Q: What is the target, and where is its site?

A: It is the OCT domain of the GTPase Obg from Acetivibrio thermocellus. The site spans helix, strand and loop, mixing aromatic and acidic side chains.

Q: The target sequence is: YTAVEEEPFNIRKENGVFVVEGSWVQRLVRSVNFDNYESLQYFQRAIRRKGIVDALESMGINEGDTVRMYDLEFEYFR

The starting antibody Fv is: VH: QVQLVQSGAEVKKPGASVKVSCKAFGYFNLRQQMHWVRQAPGQGLEWVGWIRFADGKTNYAQKFQGRVTMTRDTSISTAYMELSRLRSDDTAVYYCARVSIELFGLDIWGQGTMVTVSS VL: DIQMTQSPSSVSASVGDRVTIACRASESVYGGLNWYQQRPGKAPQLLIYAASTLYSGVPSRFSGSGSGTDFTLTINSLQPEDFATYYCQQVYSSRWTFGGGTKLEIK

This is the structural model for those sequences.
């Protein structure tokens, strides 16, 4: 068995916005269709499994704060 | 803070068309859908359809296919809904509403636009 | 299209009462079910999303439950501002549909 290495992501705070970057993040955002229930559920599960949500929380994100992933912006809700 | 402001009330005759606008103030997410929901006086909510700002893709309720056209102008963050061949049972308040990507729910609603169709 | 059936169509209750409102889908919508509150003369407001999660600022006396085809909105200890019409909505399929509404009236 060979373990699959996970690609890194980076989060920085810029002008009150939490900016999430990385090649994996960019590919996820490009591949997800945000016009239906199943693709939104997939997106939400993917960023949780990747550890992005935990990382945002450890940086002190609050409900209603803005998260940016390339051309996608959304408000954070638990 | 996101706010949706709709165009003013309209009075139309049967057979005419109406075009309602909905301008978004605050964050503008091109990947979001703008939904339209109508409510006839004393009646329930009726989903009309949505338009996606990024590419103008639309999805209409079957009842409105062929009579409704949704468009948008991304440069002014405005969505439009046009309903043609109006009849008296199209009299309703027409709401625009934003879908939240995180919630997949209509979390921000416009104030509504009354459209009255009478001879 | 997925049909959403609400029951009852109206209910009379007193302040302090507990009320339950049912919503049934004609086929499974899994957890893709929202609830809206509409006060007279106002636009609807999102109340509950994903069947059971309260929208920001919604009082804890509201709760949602269910999955698949059968869903319930519960209001514990009714307040005067809760007398409104409540709509369920499925967001699972490509064409969204609302229930017919349940009008909650003061007794």
């Amino acid at each position: 068995y060979t373990a699959v290495e996970e690609e890194p992501f980076n989060i920085r705070k810029e002008n009150g916005v939490f900016v999430v970057e990385g090649s994996w993040v960019q590919r996820l955002v490009r591949s997800v269709n945000f016009d239906n229930y199943e693709s939104l559920q997939y997106f939400q599960r993917a960023i949780r499994r990747k550890g992005i949500v935990d990382a945002l929380e450890s940086m002190g994100i609050n409900e209603g704060d803005t998260v940016r992933m390339y051309d996608l912006e959304f408000e954070y809700f638990r | 803070q996101v706010q949706l402001v709709q165009s003013g009330a309209e009075v139309k005759k049967p057979g005419a068309s109406v075009k309602v606008s909905c301008k978004a103030f605050g964050y503008f997410n091109l990947r979001q859908q703008m939904h339209w929901v109508r409510q006839a006086p004393g009646q329930g909510l009726e989903w009309v359809g949505w338009i996606r700002f990024a590419d103008g893709k639309t999805n209409y309720a079957q009842k409105f296919q062929g009579r409704v056209t949704m468009t948008r102008d991304t440069s002014i963050s405005t969505a439009y809904m046009e309903l043609s061949r109006l009849r008296s049972d199209d009299t309703a308040v027409y709401y625009c509403a934003r879908v939240s990507i995180e919630l997949f729910g209509l979390d921000i609603w416009g104030q509504g636009t009354m459209v009255t169709v009478s001879s | 299209d997925i049909q959403m059936t609400q029951s009852p169509s109206s209910v009379s209750a007193s302040v302090g009462d507990r009320v339950t409102i049912a919503c049934r889908a004609s086929e499974s919508v899994y957890g893709g079910l929202n609830w809206y509150q509409q006060r007279p003369g106002k636009a609807p407001q999102l109340l509950i999303y994903a069947a059971s999660t309260l929208y920001s600022g919604v009082p804890s006396r509201f709760s949602g439950s269910g999955s698949g085809t059968d869903f319930t909105l519960t209001i514990n200890s009714l307040q005067p501002e809760d007398f409104a019409t409540y709509y369920c909505q499925q967001v699972y399929s490509s064409r969204w549909t609302f229930g017919g509404g349940t009008k909650l009236e003061i007794k």

How should I read the results?

A: Every structure and binding outcome here is computed, with nothing measured. Numbering is sequential along each chain. Antibody residues are marked heavy or light; the rest are the target's.

Q: What does light G31V/Y92G do?

A: Light Gly31 grazes Tyr37, while light Tyr92 lies against Tyr37 and hydrogen-bonds to Glu38. Predicted binding is reduced. No reliable pose emerges, though losing the aromatic contact may contribute.

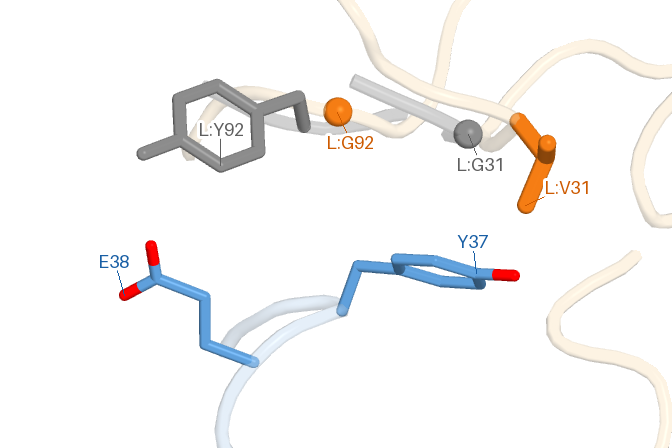
Light G31V/Y92G near Tyr37 and Glu38, with old side chains gray, new ones orange and target residues blue. These views use one predicted model apiece and draw its polar contacts as dashes; the text counts only contacts that most of the models share.

Q: And heavy N29K/F104N?

A: Heavy Asn29 touches Leu72 and hydrogen-bonds to the Glu73 backbone; heavy Phe104, in CDR-H3, rests against Asn36, Tyr37 and Leu40. Predicted affinity decreases sharply. The pose is uncertain, but a small amide probably cannot replace that ring.

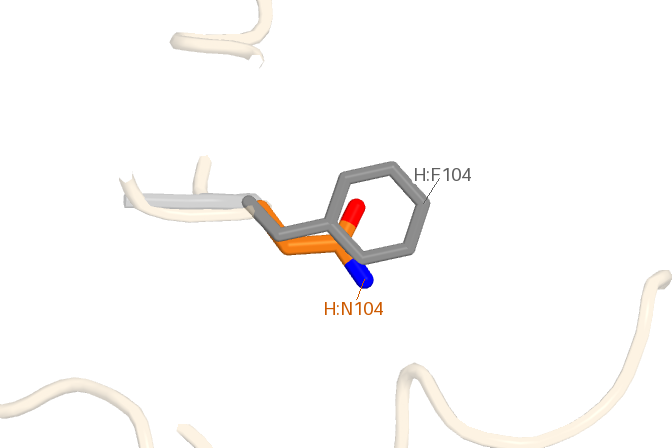
Heavy F104N, with the old binder overlaid on the new pose.

Q: What about heavy F104S with light G32D?

A: Heavy Phe104 covers the Tyr37 patch, which light Gly32 only brushes. This variant is expected to reduce affinity greatly. Without a dependable pose, lost packing and added charge both remain suspects.

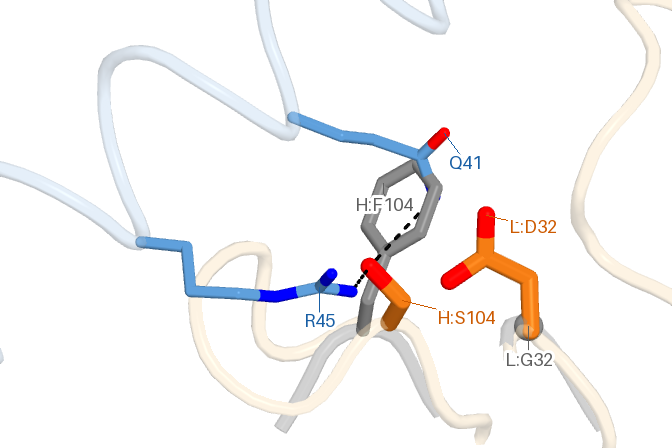
Heavy F104S and light G32D near Gln41 and Arg45, old binder overlaid on the new pose.

Q: And light G32I alone?

A: That CDR-L1 glycine sits just beside Tyr37. Predicted binding is reduced, and the placement becomes uncertain. The position may need glycine's small size or backbone flexibility.

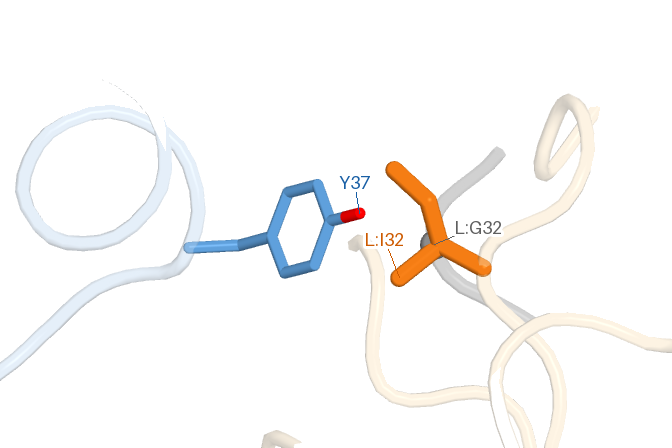
Light G32I beside Tyr37.

Q: How does heavy R31H with light Y92Q fare?

A: Heavy Arg31 salt-bridges Asp71, hydrogen-bonds to the Val29 backbone and touches Phe34 and Leu72; light Tyr92 meets Tyr37 and Glu38. The modelled interface deteriorates. Histidine keeps only packing with Asp71 and Leu72, and glutamine only the Glu38 hydrogen bond, so thinner aromatic contact may be responsible.

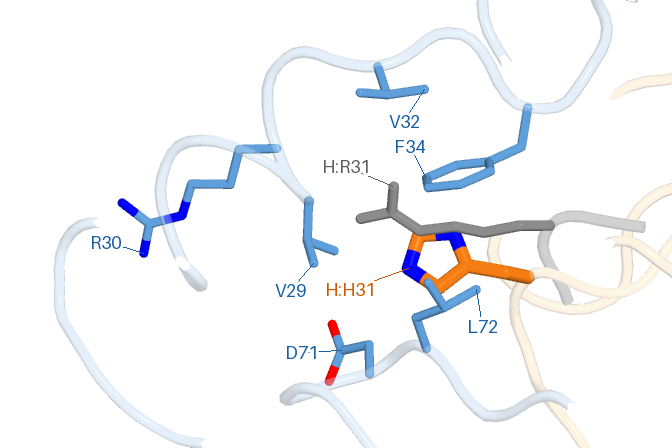
Heavy R31H near Val29, Phe34, Asp71 and Leu72.

Q: What about heavy K57I/F104G?

A: Heavy Lys57, in CDR-H2, pairs with Asp35, and heavy Phe104 lies against Tyr37 and Leu40. Predicted affinity decreases steeply, with no trustworthy pose. A charge and a ring vanish together, so their costs cannot be separated.

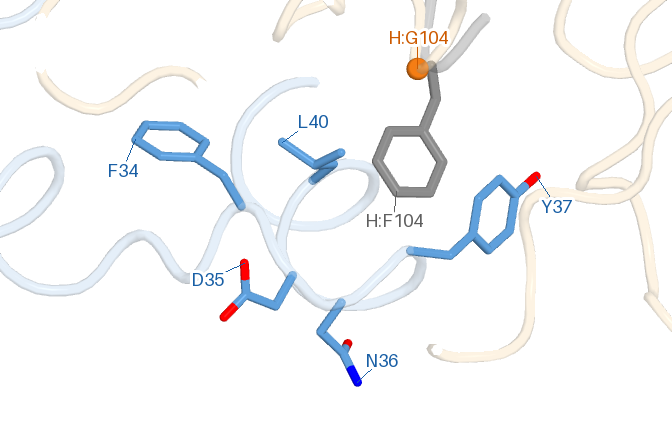
Heavy F104G near Asn36, Tyr37 and Leu40.

Q: And light G32I/Y49F?

A: Light Gly32 skims Tyr37, and light Tyr49, in the framework, skims Phe77. Predicted binding is reduced and the pose unresolved. The isoleucine could suffice to explain this, given its effect alone.

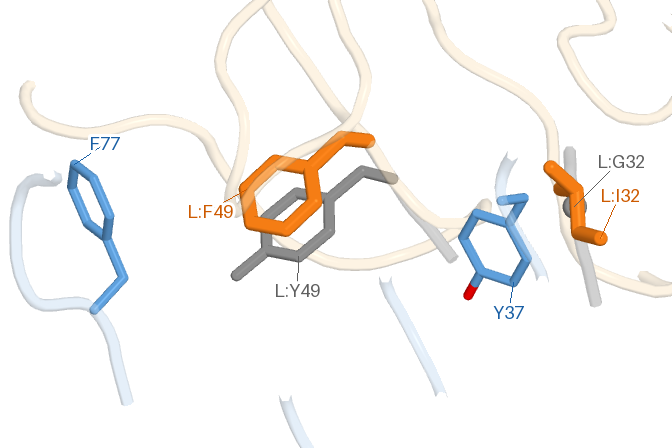
Light G32I/Y49F with Tyr37 and Phe77.

Q: What happens with heavy N29K/R31H?

A: Heavy Asn29 bonds to the Glu73 backbone, and heavy Arg31 pairs with Asp71. Predicted binding is essentially unchanged. Lysine finds no lasting partner, histidine touches Phe34 and Leu72, and heavy Phe28 gains contact with Thr66, Glu73 and Glu75, perhaps compensating.

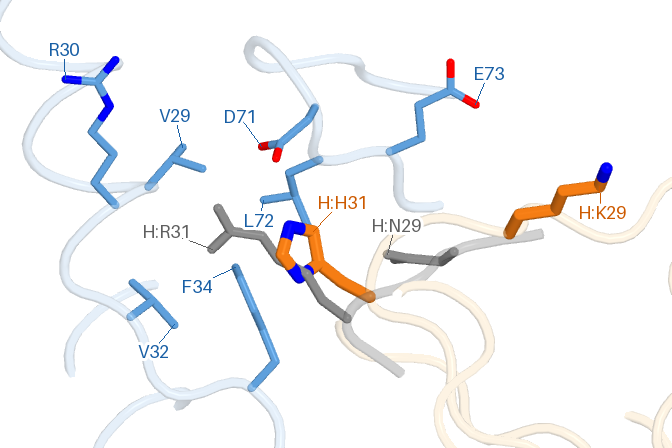
Heavy N29K/R31H near Phe34, Asp71, Leu72 and Glu73.

Q: And heavy N29S with light Y30K?

A: Heavy Asn29 contacts Leu72 and Glu73, while light Tyr30 has no steady partner. Predicted affinity increases, and this becomes the parent sequence. Serine rests against Glu73 and lysine salt-bridges Glu38. The new charge pair is a plausible cause, although neither replacement is isolated.

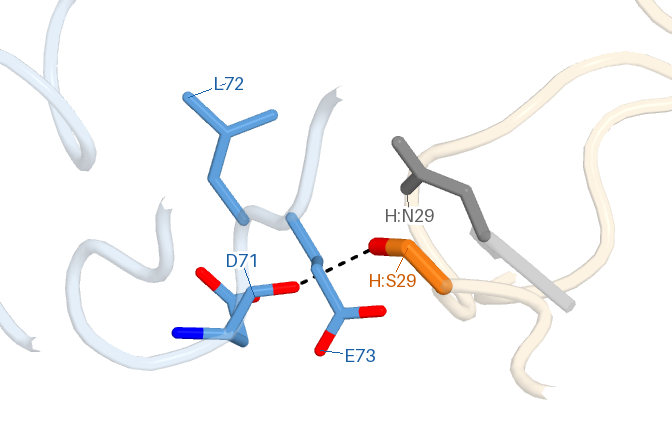
Heavy N29S beside Asp71, Leu72 and Glu73.

Q: What does heavy S100F with light G32F do?

A: Heavy Ser100 has marginal contact with Phe77, as light Gly32 does with Tyr37. Predicted binding is greatly reduced. No pose is convincing; the two rings may simply lack room.

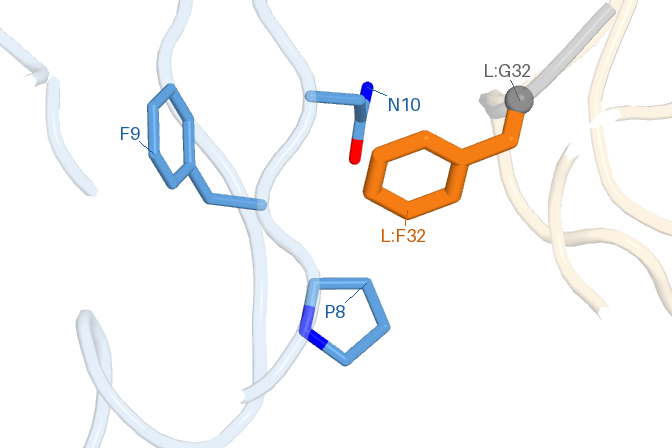
Light G32F near Pro8, Phe9 and Asn10, old binder overlaid on the new pose.

Q: And heavy R98K with light G32F?

A: Heavy Arg98 salt-bridges Glu75, and light Gly32 borders Tyr37. Predicted affinity decreases markedly, leaving the geometry uncertain. Since lysine keeps the charge, suspicion leans toward the phenylalanine.

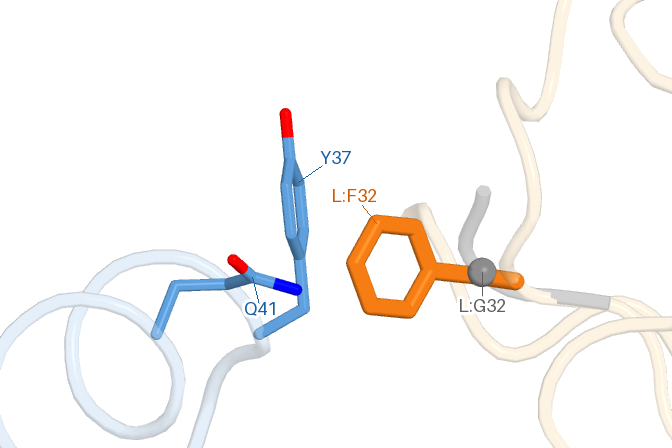
Light G32F near Tyr37 and Gln41.

Q: What about heavy E102W with light G31D?

A: Heavy Glu102 touches Phe77 and bonds through its backbone to Gln44; light Gly31 grazes Tyr37. The modelled interface improves greatly, and both replacements join the parent sequence.

Tryptophan keeps the Gln44 bond, nestles among Gln44, Ile47, Phe74, Tyr76 and Phe77, and hydrogen-bonds to the Phe77 backbone. A large ring probably suits this mostly hydrophobic pocket better than a carboxylate. The aspartate adds hydrogen bonds to Tyr37 and may share the credit.

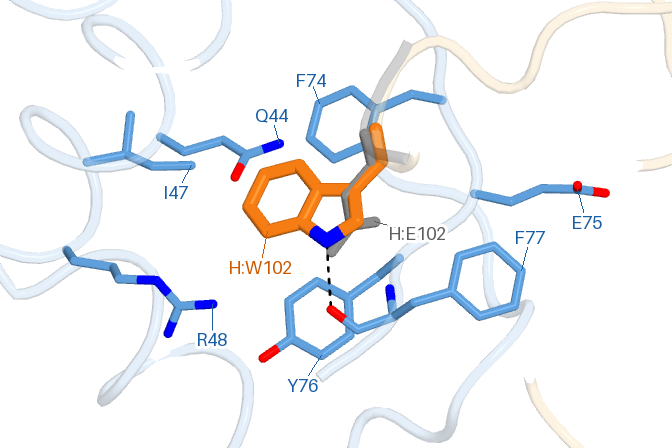
Heavy E102W among Gln44, Ile47, Phe74, Tyr76 and Phe77.

Q: And heavy L103W with light G32Y?

A: Heavy Leu103 leans on Phe77, and light Gly32 brushes Tyr37. The modelled interface deteriorates severely. Both new rings meet Tyr37 and the tyrosine bonds to Gln41, but heavy Gln33 and heavy Trp50 lose Asp35, and heavy Trp102 loses its Phe77 hydrogen bond. The bulk seems to shift the antibody.

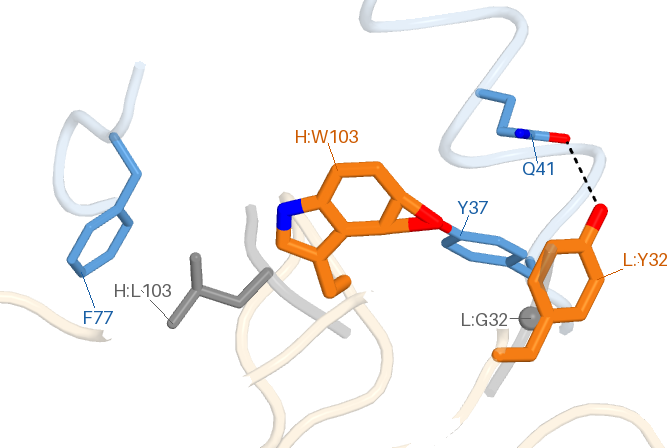
Heavy L103W and light G32Y with Tyr37, Gln41 and Phe77.

Q: How does heavy S29H fare?

A: Heavy Ser29 rests against Glu73. Predicted affinity stays about level, so serine remains. Histidine touches Leu72 and Glu73 and bonds to the Asp71 backbone, but heavy Lys57 loses its Asp35 salt bridge, possibly cancelling the gain.

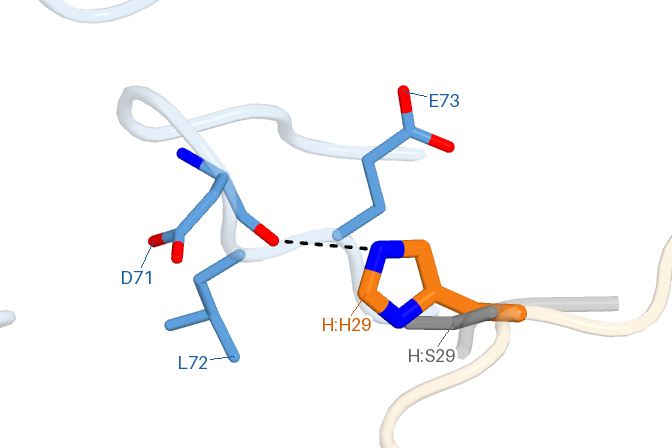
Heavy S29H beside Asp71, Leu72 and Glu73.

Q: And heavy R31S?

A: Heavy Arg31 touches Phe34 and Leu72 and pairs with Asp71. The replacement is expected to enhance affinity slightly and is carried forward. Serine only skims Asp71, Leu72 and Glu73, so the contacts do not explain the gain.

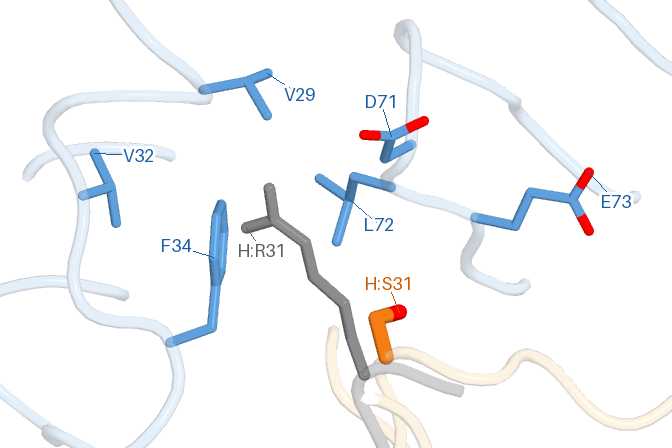
Heavy R31S near Phe34, Asp71, Leu72 and Glu73.

Q: What about heavy L103Y with light D31L?

A: Heavy Leu103 meets Phe77, and light Asp31 hydrogen-bonds to Tyr37. Predicted binding is strongly reduced. The new tyrosine still touches Phe77, but leucine hardly reaches Tyr37, which light Val91 also loses. The missing hydrogen bonds are a likely contributor.

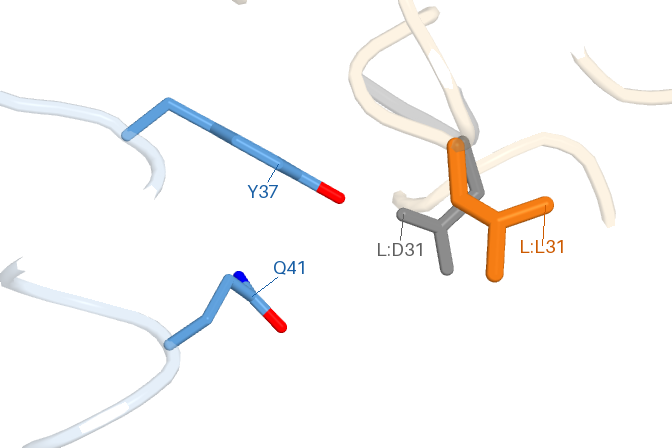
Light D31L near Tyr37 and Gln41.

Q: And heavy S29K?

A: In the current parent sequence, heavy Ser29 only grazes Glu73. Predicted binding is about unchanged, and the variant is set aside. Lysine bonds to Thr66 and salt-bridges Glu75; the cost of shedding water may offset these polar contacts.

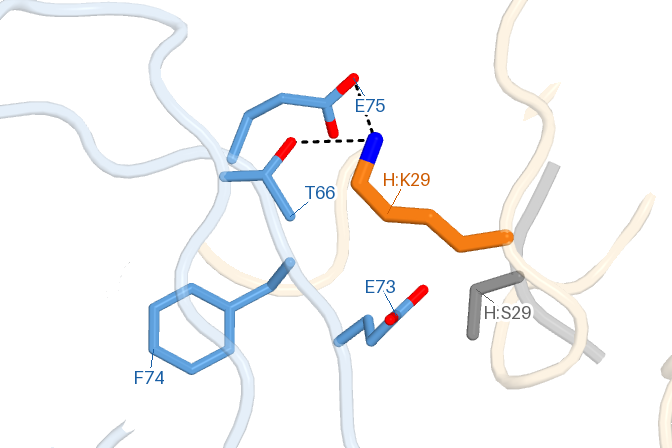
Heavy S29K with Thr66, Glu73, Phe74 and Glu75.

Q: What does light Y55L/Y92L do?

A: Light Tyr55, in CDR-L2, brushes Phe77; light Tyr92, in CDR-L3, touches Tyr37 and bonds to Glu38. Predicted affinity increases, and both are kept. Light Leu55 has no steady contact, and light Leu92 lies against Glu38. Light Asp31 gains Tyr37 packing and a Gln41 hydrogen bond, suggesting that the smaller side chains let CDR-L1 settle closer.

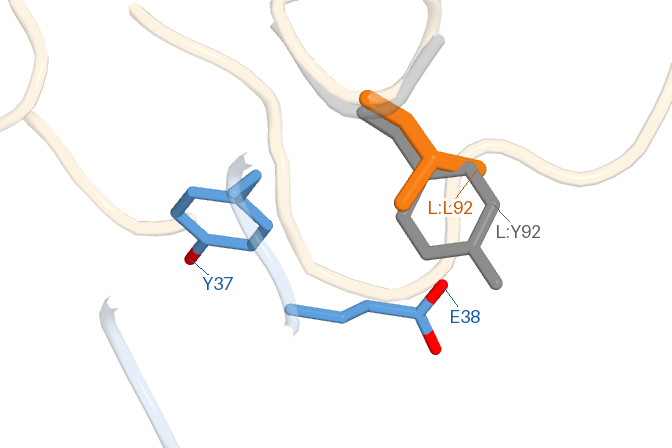
Light Y92L beside Tyr37 and Glu38.

Q: Which design is best overall?

A: The one carrying heavy N29S/R31S/E102W and light Y30K/G31D/Y55L/Y92L. Its predicted binding is greatly improved over the start, with a confidently modelled interface. Its sequence is: VH: QVQLVQSGAEVKKPGASVKVSCKAFGYFSLSQQMHWVRQAPGQGLEWVGWIRFADGKTNYAQKFQGRVTMTRDTSISTAYMELSRLRSDDTAVYYCARVSIWLFGLDIWGQGTMVTVSS VL: DIQMTQSPSSVSASVGDRVTIACRASESVKDGLNWYQQRPGKAPQLLIYAASTLLSGVPSRFSGSGSGTDFTLTINSLQPEDFATYYCQQVLSSRWTFGGGTKLEIK

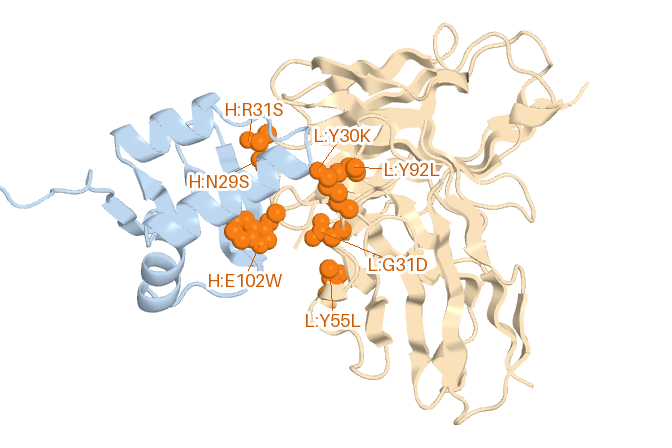
The final complex, target pale blue and binder pale orange, with changed side chains as orange spheres.

Q: What does this target want from a binder?

A: The predictions favor two aromatic anchors in CDR-H3: heavy Trp102 among Ile47, Phe74, Tyr76 and Phe77, and heavy Phe104 against Tyr37 and Leu40. Around them, they favor positive charges facing acids: heavy Arg52 and heavy Lys57 at Asp35, heavy Arg98 at Glu75, and light Lys30 at Glu38. Light Asp31 supplies hydrogen bonds to Tyr37 and Gln41. Most of this rests on contacts and paired replacements, so individual contributions remain uncertain.

Serine suffices at heavy positions 29 and 31, where extra contacts bring no predicted gain, and leucine serves at light positions 55 and 92. The predictions argue against replacing light Gly32 with anything bulky, shrinking heavy Phe104 or, less clearly, enlarging heavy Leu103.